# Side-chain replacements in a nanobody designed against MntA

The target is the protein adenylyltransferase MntA from Thermococcus cleftensis.

Target sequence: MAMLTLEEIESILTAHKKELRERFGVREIGVFGSYVRGEAKEDSDVDILVDFEEIPSLLKFIELEEYLEALLGLRVDLVMKSSLKSGIAKTVLREVVYV

Starting nanobody, numbered sequentially along the chain: QWQLVESGGGLVQAGGSLRLSCTASGFTVSRRDMGWYRQTAGNEREWVAFITSLGFANYADSVKGRFTISRDNAKNTVYLQMNSLKPEDTAVYYCAAAERGPVRLSWGQGTPVTVSS

Every structure and outcome here is a computational prediction, and no binding has been measured.

## Candidate 1

With G101T/V103G/R104E, predicted affinity falls sharply. In the binder's CDR3, Val103 rests against the target's helical Ile62, Glu63 and Glu66, whereas glycine offers only a backbone hydrogen bond to Glu66. Binder Arg100 also loses its salt bridge to target Glu69. Either loss could contribute, and the starting design remains the incumbent.

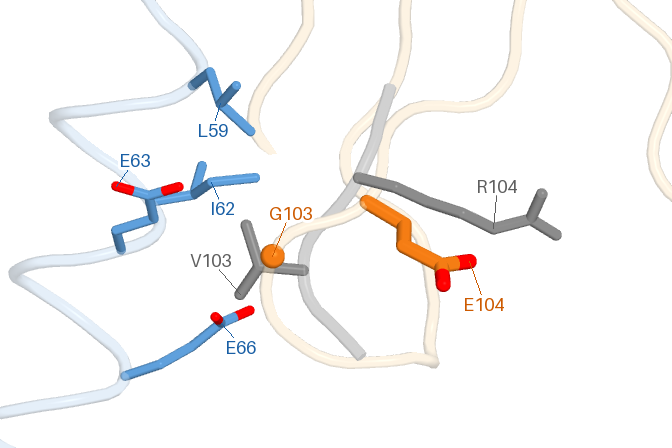
V103G/R104E beside target Ile62, Glu63 and Glu66, with old side chains gray, new ones orange and target residues blue. Throughout, dashed lines are the polar contacts of just the one model drawn; the discussion ignores those that don't recur across predictions.

## Candidate 2

G35V/A57H/L105Y heavily underperforms in silico. Originally, binder Gly35 grazes target Leu58, and binder Leu105 lies against target Leu58 and Leu59. Larger side chains may crowd this patch, but no reliable complex emerges to show it.

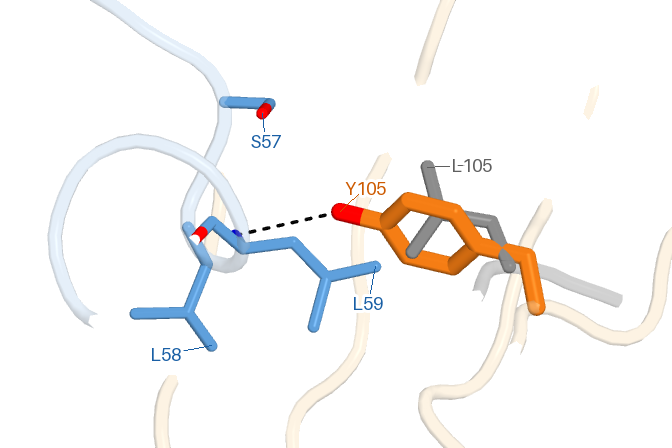
L105Y near target Leu58 and Leu59, with the old binder superimposed on the new pose.

## Candidate 3

D33S/V103T leaves predicted affinity essentially unchanged. In CDR1, serine removes a negative charge near target Glu65 but loosens contact with Ile62. Binder Thr103 still meets target Ile62 and Glu63 and adds a hydrogen bond to Glu66. Gains and losses may cancel, and the incumbent stays.

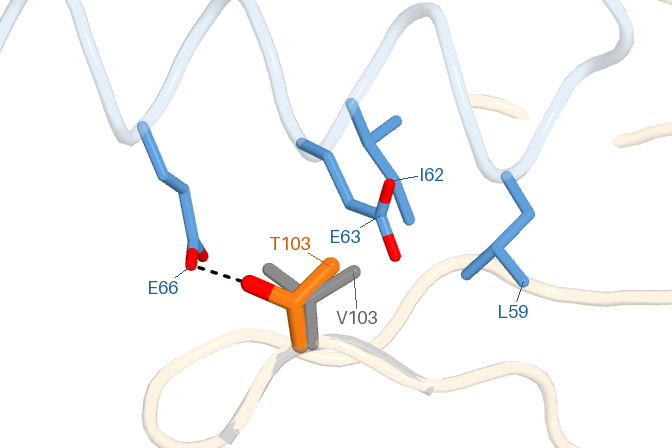
V103T with target Ile62, Glu63 and Glu66.

## Candidate 4

The predicted effect of F56L/E99D/V103P is about neutral. In CDR2, Phe56 covers target Val79, Ser83 and Leu84, while leucine retains only Val79. Proline preserves valine's contacts. Binder Tyr37 gains a hydrogen bond to target Leu59's backbone, perhaps offsetting binder Arg100's lost bridge to Glu69. Nothing is carried forward.

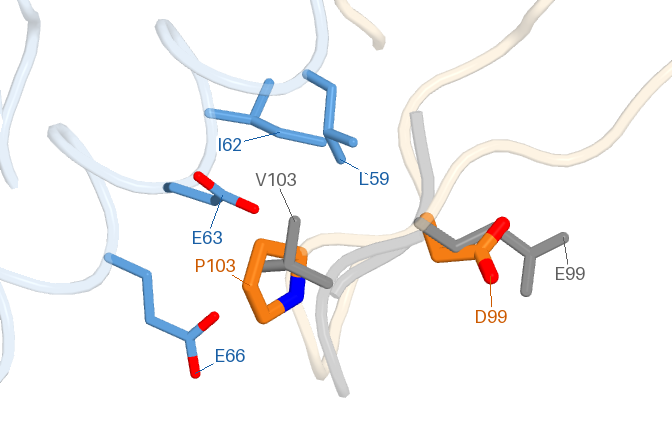
V103P/E99D with target Ile62, Glu63 and Glu66.

## Candidate 5

A57S/L105M underperforms the incumbent in silico. Binder residue 57 still only brushes target Ser83, and methionine meets target Leu58 and Leu59 as leucine does. The contacts do not explain the decline, though a more flexible side chain may cost more to hold in place.

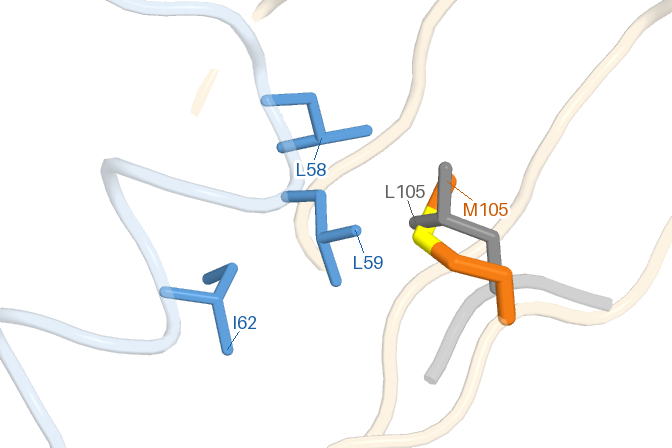
L105M beside target Leu58, Leu59 and Ile62.

## Candidate 6

After G101R/V103L/R104E, predicted affinity falls. Binder Leu103 keeps contact with target Ile62 and Glu63 but loses Glu66, and binder Arg101 finds no lasting partner. Leucine may fit this helix less well than valine, although its effect is not isolated.

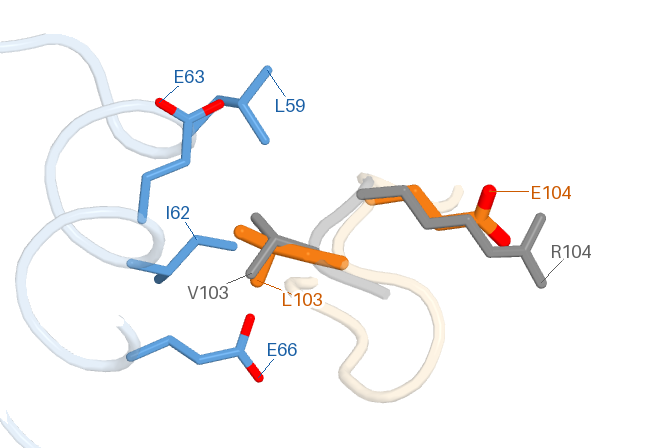
V103L/R104E with target Ile62, Glu63 and Glu66.

## Candidate 7

D33Y/N58L/A98F has a strongly negative predicted effect. Binder Asp33 and Ala98 both sit against target Ile62, so aromatic rings may overfill that space. Binder Asn58, next to target Met80, changes too, and without a dependable pose the cause is uncertain.

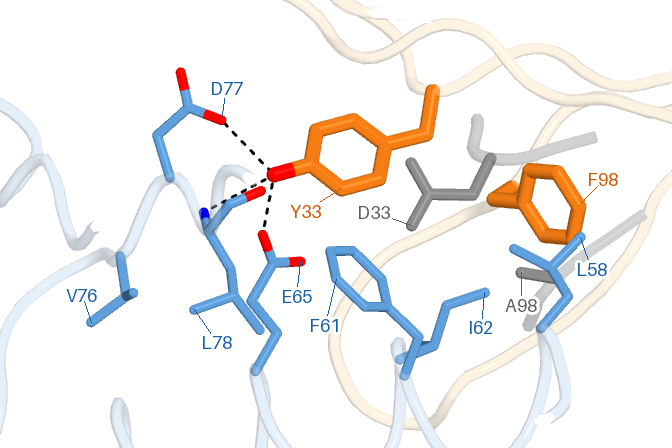
D33Y/A98F around target Phe61, Ile62 and Glu65.

## Candidate 8

With F50N/N58M/R104W, predicted affinity falls steeply. In the incumbent's CDR2, Phe50 nestles against target Ser57, Leu58 and Phe61. Small, polar asparagine probably cannot cover this largely hydrophobic patch, but the candidate cannot be placed reliably, and the other replacements may contribute.

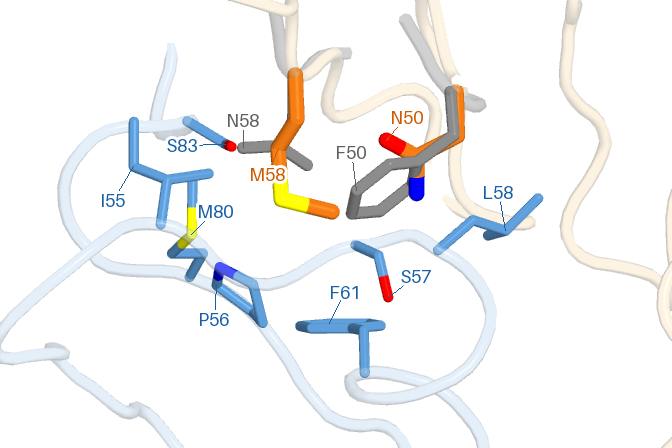
N58M/F50N with target Leu58, Phe61 and Met80.

## Candidate 9

R32Y/G101R/V103I roughly matches the incumbent in silico and is not retained. Binder Tyr32 makes no steady contact, Arg101 skims target Glu66 and Glu69, and isoleucine reproduces valine's contacts. Binder Phe56 and Leu105 lose some packing while Asp33 and Ala98 gain some, suggesting an even trade.

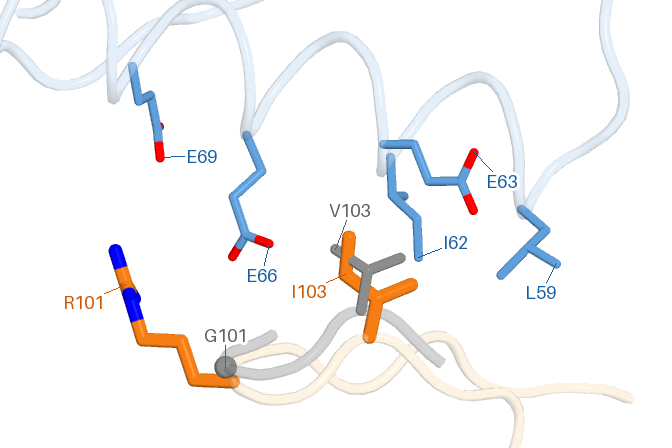
V103I/G101R near target Ile62, Glu66 and Glu69.

## Candidate 10

With D33S/G101R/V103T, predicted affinity rises, and this becomes the incumbent. Binder Ser33 again removes a like charge near target Glu65, and Thr103 hydrogen-bonds to target Glu66. Only G101R distinguishes this from the neutral candidate 3, so arginine makes the difference in this background. It scarcely contacts Glu66, but longer-range attraction to the acidic helix may help.

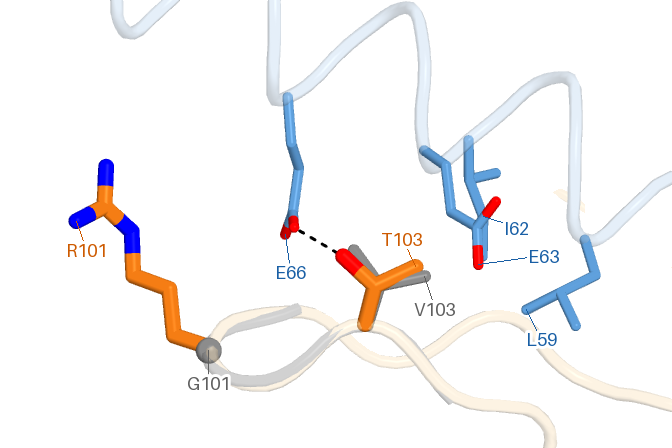
V103T/G101R with target Ile62, Glu63 and Glu66.

## Candidate 11

F50H/T103R/R104Y underperforms by a wide margin in silico, yielding no trustworthy pose. Histidine brings polarity where binder Phe50 meets target Leu58, Phe61 and Met80, while long arginine replaces compact Thr103 against the target helix. Either could disrupt the fit.

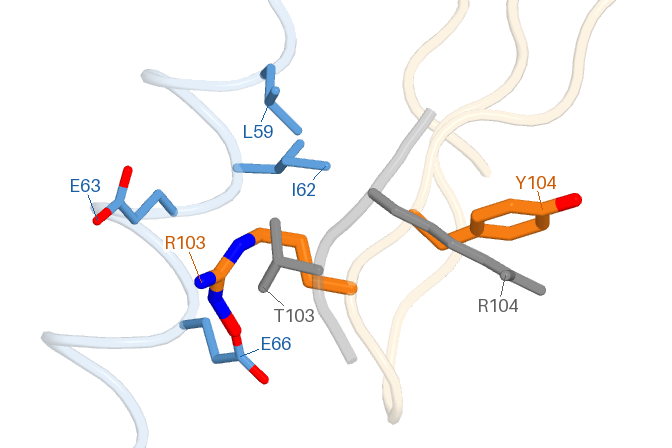
T103R/R104Y beside target Leu59, Ile62 and Glu66.

## Candidate 12

The predicted effect of T52N/N58F/T103P is strongly negative. Binder residue 52 trades contact with target Phe61 for a hydrogen bond to Leu78's backbone. Binder Phe58 reaches target Phe61, Met80 and Ser83, and proline gives up the hydrogen bond to Glu66. Binder Arg31 gains salt bridges to target Asp45 and Asp77, but binder Phe56 loses target Ile88 and binder Leu105 loses target Leu59. New contacts apparently cannot compensate for disturbed hydrophobic packing.

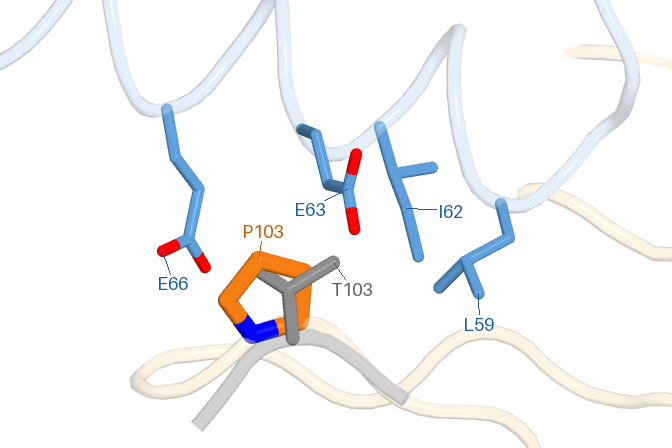
T103P with target Ile62, Glu63 and Glu66.

## Candidate 13

Under S33D/R101P, predicted affinity falls. Binder Asp33 regains closer contact with target Ile62 but returns a negative charge near Glu65, and proline loses arginine's light touch on target Glu66. Repulsion is a plausible cause, though the two replacements are not separated.

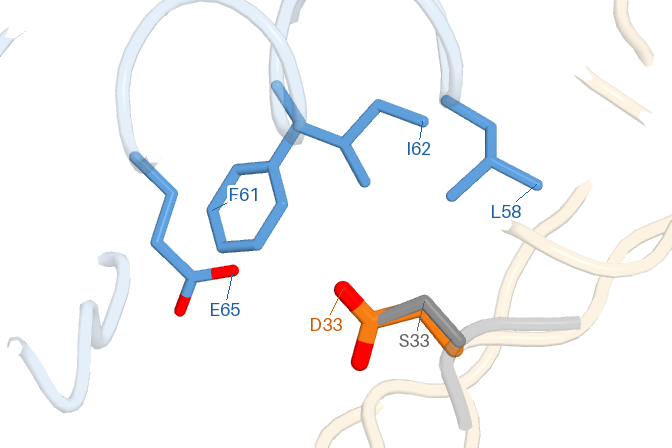
S33D beside target Ile62 and Glu65.

## Candidate 14

R101E/T103P outperforms the incumbent in silico and takes its place. Binder Glu101 makes a backbone hydrogen bond to target Glu66, while Pro103 fits against target Ile62, Glu63 and Glu66. Both charges at position 101 now appear in improved designs, so loop geometry may matter more than simple attraction. Proline's presence here also suggests that candidate 12's trouble lies in CDR2.

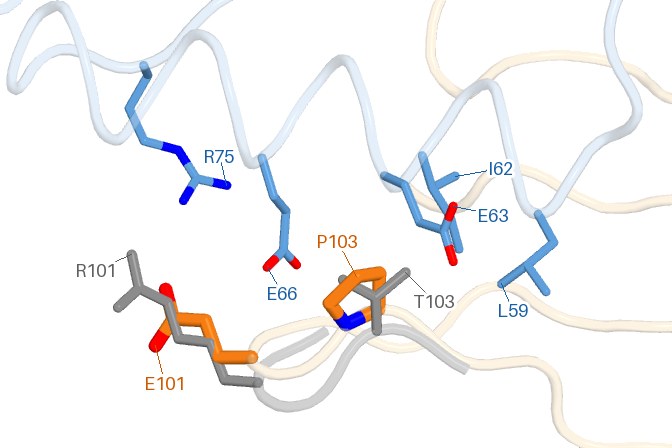
T103P/R101E with target Ile62, Glu66 and Arg75.

## Candidate 15

R32T/S53R/P103T has a slightly positive predicted effect and is carried forward. In CDR2, Ser53 has no steady partner, whereas arginine forms salt bridges with target Glu65 and Asp77 and a hydrogen bond to Val76's backbone. Binder Thr103 recovers its hydrogen bond to target Glu66 as binder Glu101 loses its own, and Thr32 stays unengaged. Arg53 suits its acidic surroundings, but its contribution is not isolated.

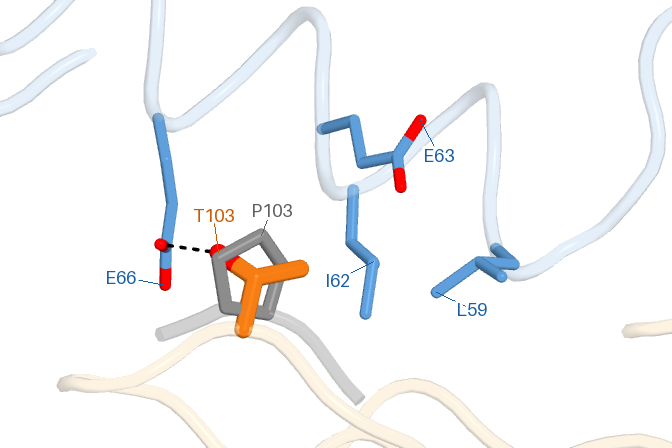
P103T against target Ile62, Glu63 and Glu66.

## Candidate 16

With G35V/A98W, predicted affinity falls sharply, and no reliable complex is found. The binder's small Gly35 and Ala98 face target Leu58 and Ile62, respectively. As in candidates 2 and 7, added bulk may keep the surfaces apart.

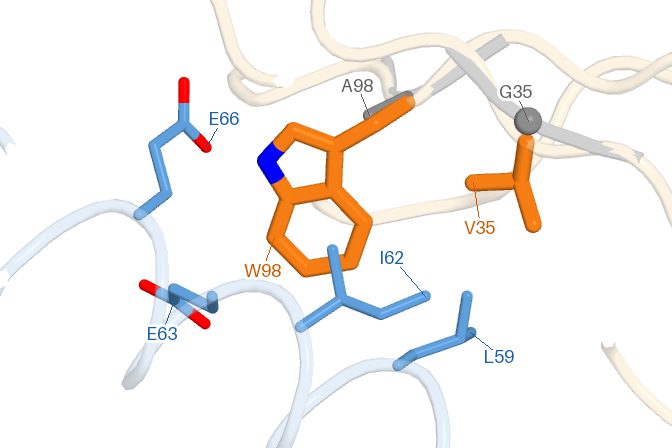
A98W/G35V near target Leu59 and Ile62, with the old binder superimposed on the new pose.

## Candidate 17

R53S/E101F/T103I underperforms in silico. Serine surrenders binder Arg53's links to target Glu65, Asp77 and Val76. Isoleucine keeps the helix contacts but lacks threonine's hydrogen bond to target Glu66, which phenylalanine merely grazes. The missing polar interactions probably contribute, and the incumbent stands.

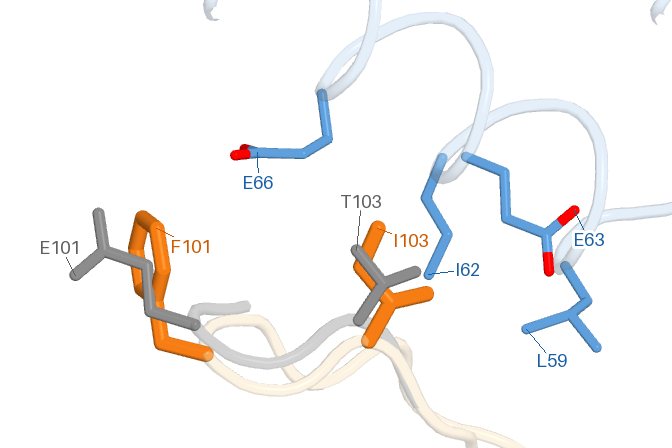
T103I/E101F with target Ile62, Glu63 and Glu66.

## What the predictions favor

The best design is candidate 15, which carries R32T/D33S/S53R/G101E/V103T and far outperforms the starting nanobody in silico.

Final sequence: QWQLVESGGGLVQAGGSLRLSCTASGFTVSRTSMGWYRQTAGNEREWVAFITRLGFANYADSVKGRFTISRDNAKNTVYLQMNSLKPEDTAVYYCAAAEREPTRLSWGQGTPVTVSS

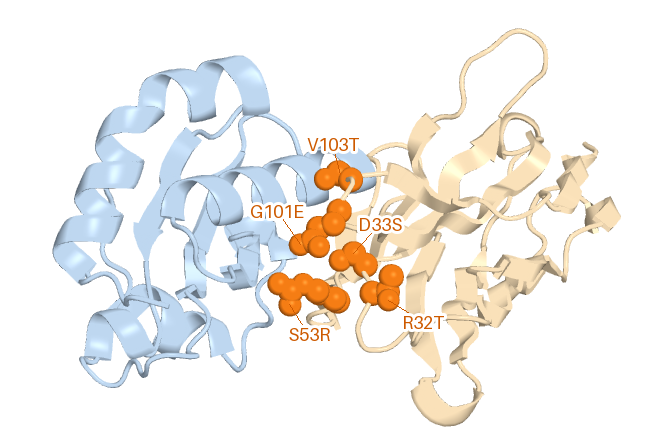
The final complex, with the target pale blue, the binder pale orange and side chains that differ from the start as orange spheres.

The predictions favor a preserved hydrophobic core. Binder Phe50 covers target Leu58 and Phe61, binder Leu105 meets Leu58 and Leu59, and binder Phe56 spans Val79, Ser83, Leu84 and Ile88, although leucine at 56 is tolerated in one neutral candidate. Framework Trp47, never varied, lies on the target loop from Ile55 to Ser57. Binder Thr52 and Asn58 supply modest side chains against target Phe61 and Met80.

Around that core, the favored binder complements the target's acidic residues: neutral Ser33 near Glu65, Arg53 bridging Glu65 and Asp77, and Arg100 pairing with Glu65, Glu66 and Glu69. Binder position 103 suits a compact side chain, such as threonine or proline, that maintains contact with the target helix.

The changes to avoid, all inferred from combined replacements, are bulk at binder positions 35 and 98, polar substitutes for Phe50, large hydrophobic groups at 58, methionine or tyrosine at 105, and glycine, leucine or arginine at 103.